The binder covers a surface where strands and loops meet neighbouring helices on an ImmA/IrrE family metallo-endopeptidase from Desulfovibrionaceae.

Target: MHSCTPPQPTEKPKVEIENIALKIRNEFFQSDMPTSKKLAKMIERLNGKVLFLENTTRTESIEAENGKFTIFLPHGTSVVRDNFTIAHELGHYFLHLKDRVTGTCETISCNRGGSDRLEWEANWFAAELLMPKQEFGQKAKELQYNHEDLADYFGVSSAAARVRLKSLNLI

Starting minibinder, 77 residues: RRRSRKEALERRERIIRRLSEKNGGEVEYADFLAESDEDDDYDDDDDEFLLLILARAFFPDDEDAEEAFAEFLEELQ

The two are predicted to dock like this:
Amino acid sequence: MHSCTPPQPTEKPKVEIENIALKIRNEFFQSDMPTSKKLAKMIERLNGKVLFLENTTRTESIEAENGKFTIFLPHGTSVVRDNFTIAHELGHYFLHLKDRVTGTCETISCNRGGSDRLEWEANWFAAELLMPKQEFGQKAKELQYNHEDLADYFGVSSAAARVRLKSLNLI
Amino acid sequence: RRRSRKEALERRERIIRRLSEKNGGEVEYADFLAESDEDDDYDDDDDEFLLLILARAFFPDDEDAEEAFAEFLEELQ
Repeated sequence: MHSCTPPQPTEKPKVEIENIALKIRNEFFQSDMPTSKKLAKMIERLNGKVLFLENTTRTESIEAENGKFTIFLPHGTSVVRDNFTIAHELGHYFLHLKDRVTGTCETISCNRGGSDRLEWEANWFAAELLMPKQEFGQKAKELQYNHEDLADYFGVSSAAARVRLKSLNLI
Repeated sequence: RRRSRKEALERRERIIRRLSEKNGGEVEYADFLAESDEDDDYDDDDDEFLLLILARAFFPDDEDAEEAFAEFLEELQ
């Protein structure tokens, strides 16, 4: 019986993870479309897919095997929330799974029982992918720091936009 | 005019259920997005206020803010 080694945090500095996310954003987010469509197109180009969970026994997660991956989403949420969830799982894909996954490796399930550092890295990736520091700061000034307008612009929830404003010390 | 959070969640579940029955169980998110109306996704007013309260509680600064944000996302399961 073979088992995969559990995924490990990269232990890279936050700024290095943010630079990785920004490079990926610049490669995939070049069209003028809603964020949800940009993410869907990106995942298709990466040979992945996004499915809704068939039952309630599993939480959102990512499974990667043989150079492919699947992101699983829950039912009871919203598209703007889906965007952050997908970005978070893509963080796991790029940082924790992509270079390790061949053959028999199992899933990362993104829950409270996992490594705290592992989850921090995925969140740093997701925040920069969806709300890149420089563009977000510039747009925030243009929109007079209105988190609802920023949320609409970046395709995230109003709560996520407000958290980003605070995390960047813009409010 | 925006839908209430309850109406948006009910519409989302109806779309997912219809696609599940049509496709024999598996529902691809891309198919859901094709049927979704972004203008009718949900009413943010009530949900936004609750989320702001939670975000403030969990995201004061630095690393603790990132952990609280991750925990917040898990509560959407």

Structures and binding effects alike are computed, not measured. Each mutant is compared with the working design, the best so far. Edited positions are the binder's, and their partners are the target's.

## L9E and P60I

L9, in helix 1, rests against target G76 and T77, while loop residue P60 has no lasting partner. What do L9E and P60I do together?

Result: Predicted binding hardly changes. The binder shifts, E9 only grazes T77, and I60 meets W120, so loss and gain may cancel.

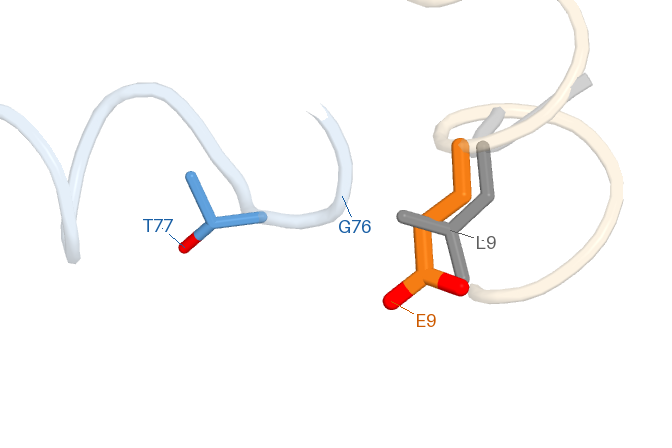
L9E beside target G76 and T77, with the old side chain gray, the new orange and target residues blue. In every panel, a dashed line is a polar contact in that particular model; only those that persist from model to model count as bonds in the text.

## E66M and L73N

Neither E66 nor L73, in helix 4, keeps contact with the target. Do E66M and L73N matter?

Result: The predicted effect is neutral. Both new residues also lack partners, which probably explains the tolerance.

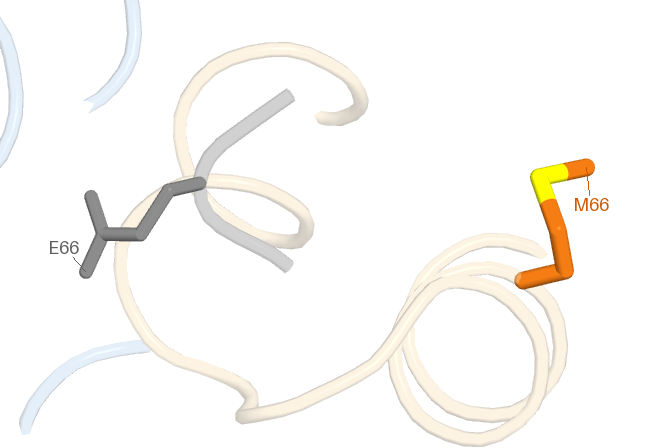
E66M, with no target residue close enough to draw.

## E38F

Loop residue E38 leans on target P34. What happens when E38F replaces acid with an aromatic ring?

Result: The model sees little difference. F38 touches P34 and K37, but binder D41 releases V79, perhaps offsetting that gain.

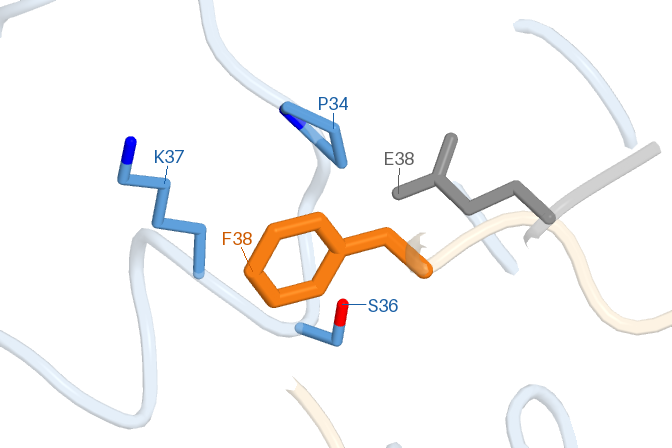
E38F with target P34, S36 and K37.

## E66S

E66 has no regular partner. How does the smaller serine of E66S fare?

Result: Predicted binding stays level. Like methionine, serine makes no lasting contact here.

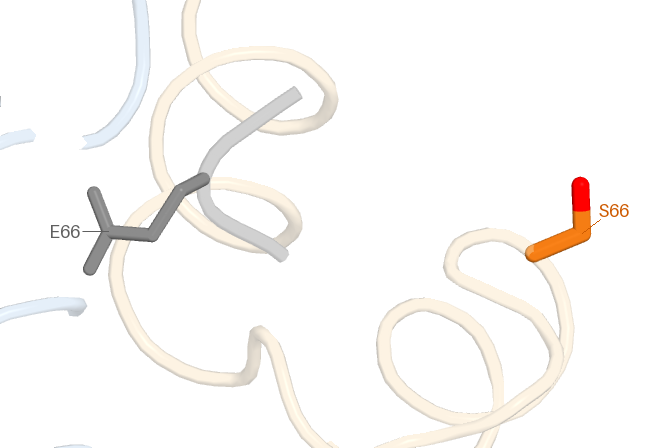
E66S, with no target residue in range.

## R12Y and F72E

R12, in helix 1, lies against target F52, hydrogen-bonds to the backbone of P74, H75 and T77, and forms a salt bridge with D82. F72, in helix 4, has no consistent partner. What follows from R12Y with F72E?

Result: The predicted effect is negative. In a shifted pose, Y12 hydrogen-bonds to T77 and D82, and E72 pairs with K166. Losing arginine's charge and backbone bonds may outweigh this, though neither edit is isolated.

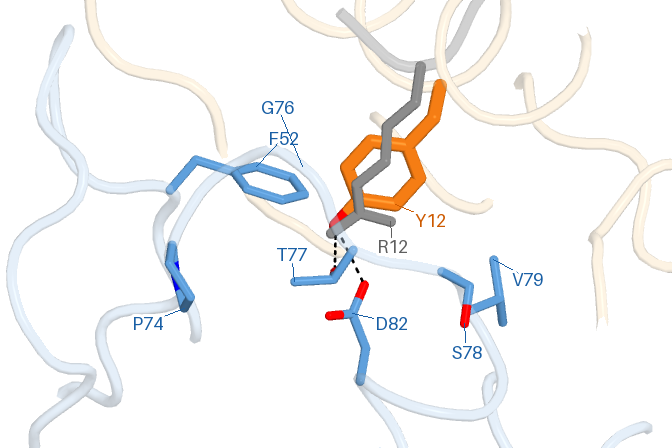
R12Y with target F52, D82 and the loop around T77.

## R12T and E66L

R12 links the target's P74–T77 loop to D82, while E66 stays clear. What about R12T with E66L?

Result: By the model, this mutant is far less likely to bind. The pose moves, and neither new residue holds the target. Since position 66 tolerates other edits, the likelier cause is threonine, too short to replace arginine.

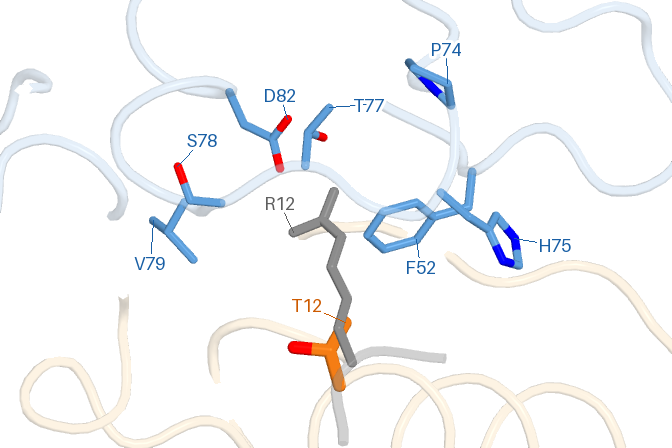
R12T with target F52, H75, T77 and D82.

## L76N

L76, near the end of helix 4, has no settled contact. What does the polar amide of L76N bring?

Result: The predicted effect is positive, and this becomes the working design. N76 brushes R162 and the binder shifts, bringing its L50 onto F84, I53 onto N123 and A57 to K14. Those contacts also appear with L9E and P60I without benefit, so they explain the gain only partly, if at all.

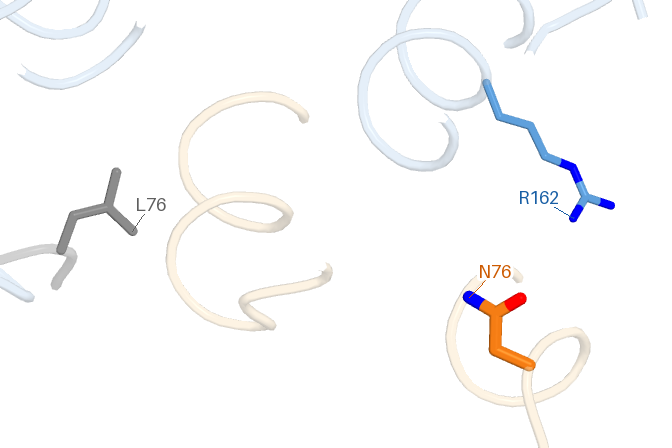
L76N near target R162.

## E13L

E13, in helix 1, hydrogen-bonds to target H75. How does the nonpolar E13L compare?

Result: The prediction barely moves. L13 lies against H75 instead, suggesting that the hydrogen bond is replaceable.

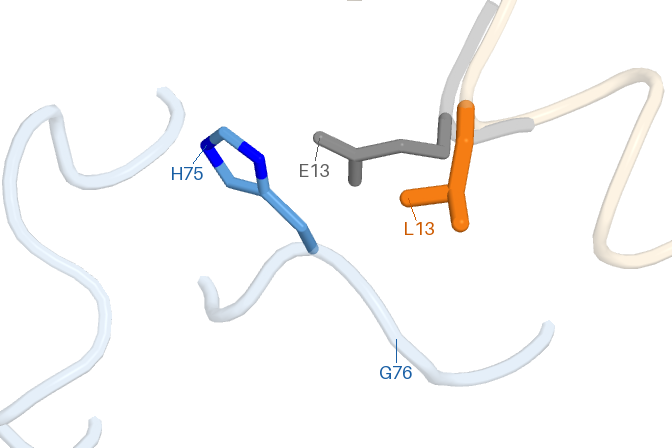
E13L with target H75 and G76.

## R2K

In the working design, R2 of helix 1 forms a salt bridge with target D152. Does R2K, which keeps the charge, alter anything?

Result: The mutant is about as likely to bind, by the model. K2 loses the bridge, which therefore seems dispensable.

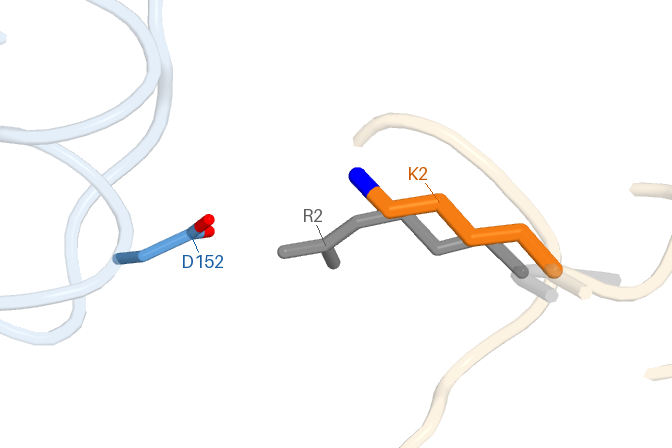
R2K and target D152.

## R56Q

R56, in helix 3, lies against target W120. What comes of the shorter, uncharged R56Q?

Result: Binding becomes less likely, by the model. Q56 still touches W120, but binder L50 leaves F84 and L51 leaves A159. Arginine, whose charge suits an aromatic face, may help seat the helix.

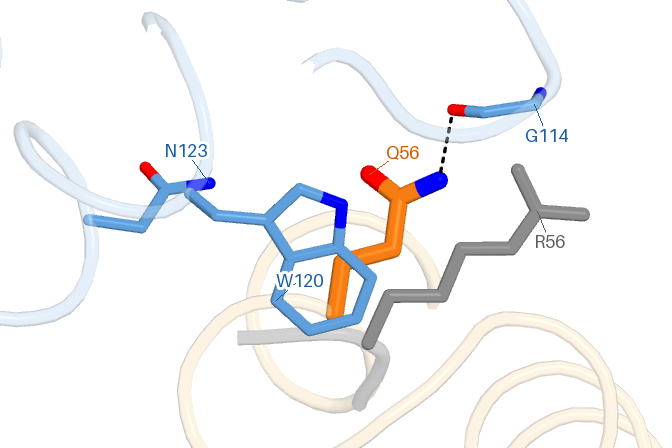
R56Q with target G114, W120 and N123.

## F59H

F59, just beyond helix 3, sits against target K166 and S167. What changes with the more polar ring of F59H?

Result: The predicted effect is negative. H59 leaves both partners and only skims W120, while binder L50, I53 and A57 lose contacts. Phenylalanine probably holds this end of the helix better.

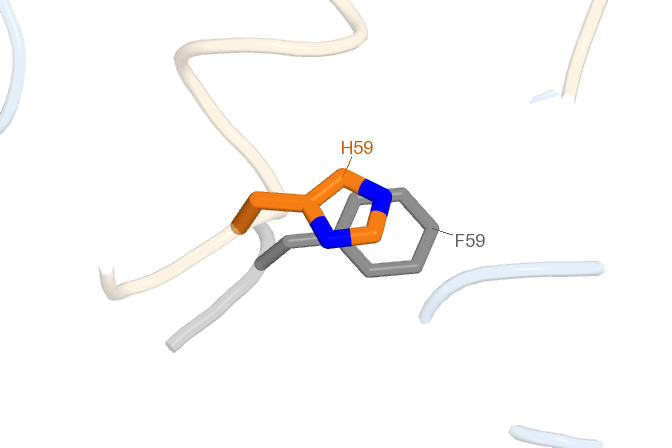
F59H, with no target residue near enough to show.

## F49D

F49, in helix 3, touches target R112 and G113. How does the small acid of F49D fare?

Result: The model finds it more likely to bind, so F49D joins L76N in the working design. D49 has no lasting partner, but binder I53 gains F84 and D43 gains S157. Removing the ring may let the helix settle, though the contacts leave this uncertain.

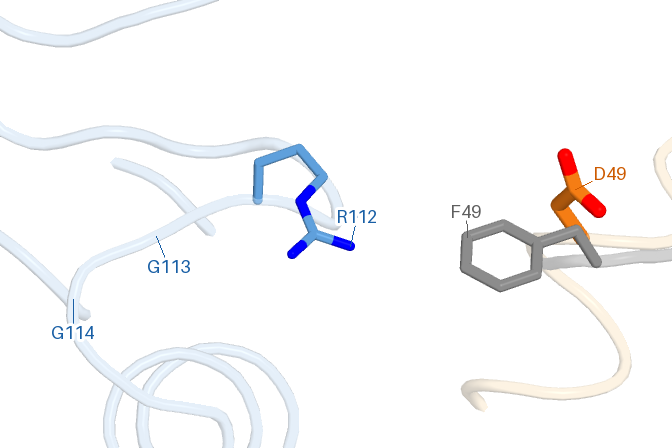
F49D with target R112, G113 and G114.

## I53A

I53, in helix 3, now nestles against target F84 and N123. What does trimming it with I53A do?

Result: The effect on predicted binding is negative. A53 loses F84 and scarcely reaches N123, suggesting that this spot needs hydrophobic bulk.

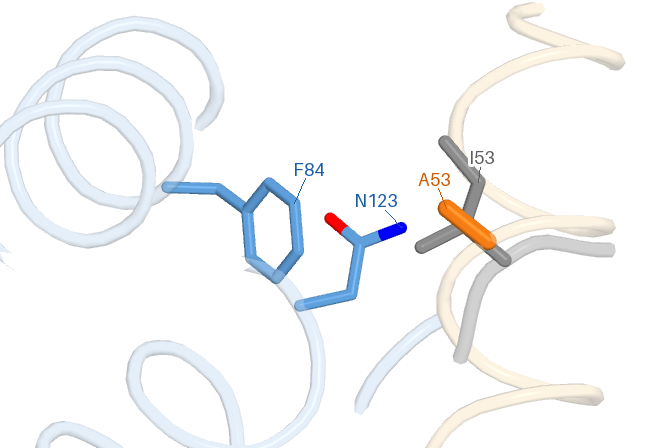
I53A with target F84 and N123.

## D39E

Loop residue D39 has no regular partner. Does lengthening it with D39E make a difference?

Result: The predicted effect is negligible. E39 keeps the charge and likewise stays off the target.

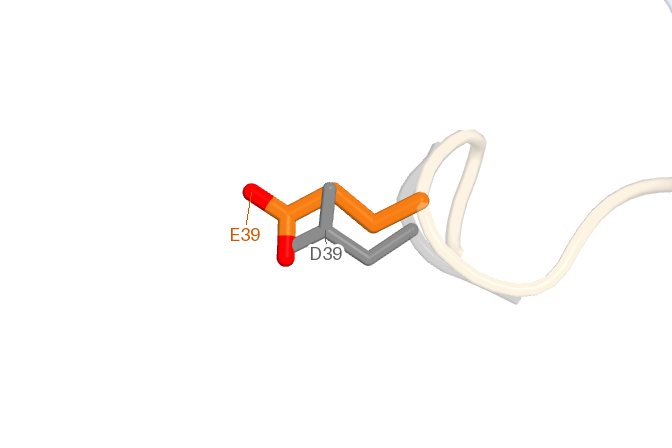
D39E, with no target residue close by.

## E38P and F72V

E38 touches target P34, and F72 now rests on R162. What do E38P and F72V do together?

Result: The predicted effect is positive, and both edits are kept. P38 has no lasting contact, while V72 fits against A159, R162, V163 and K166, and binder E75 pairs with K166. Valine may let helix 4 sit closer and proline may stiffen the loop, but their contributions cannot be separated.

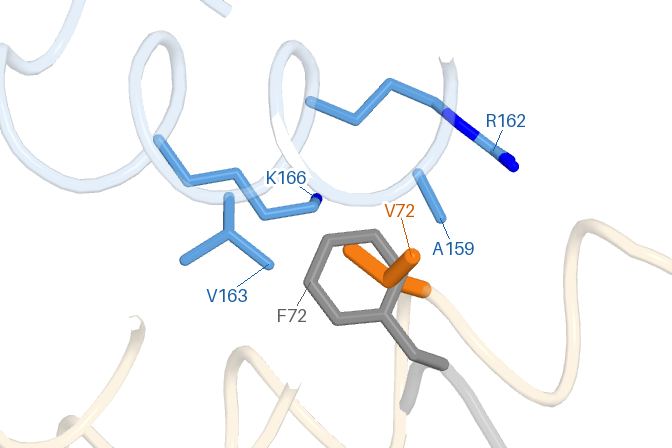
F72V with target A159, R162, V163 and K166.

## What this target wants

The best design carries E38P, F49D, F72V and L76N. By the model it is far more likely to bind than the start, and its interface is confidently predicted.

Final sequence: RRRSRKEALERRERIIRRLSEKNGGEVEYADFLAESDPDDDYDDDDDEDLLLILARAFFPDDEDAEEAFAEVLEENQ

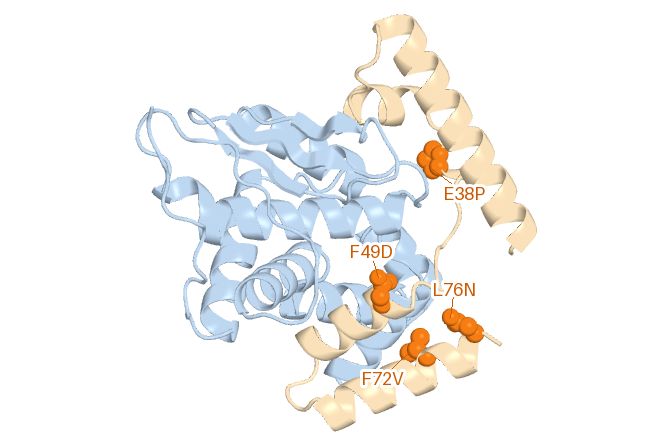
The final complex, with the target pale blue, the binder pale orange and changed side chains as orange spheres.

On one side, the predictions favor arginine at binder position 12, bridging the target's P74–T77 loop and D82. Nearby, binder V27 and Y29, never edited, make backbone hydrogen bonds to the strand carrying V50 and F52.

On the other, they favor a hydrophobic face on helix 3, with I53 against F84 and the unedited L50, L54 and F58 covering F84, A127 and M131. Arginine is preferred at 56, phenylalanine at 59 and aspartate at 49. In helix 4, the favored arrangement has a compact valine at 72, with E71, E75 and N76 offering acidic or polar partners to R162 and K166.

The predictions argue against shrinking I53, putting glutamine at 56 or histidine at 59, and probably against replacing R12. Positions 2, 13, 39 and 66 tolerate the edits tried alone.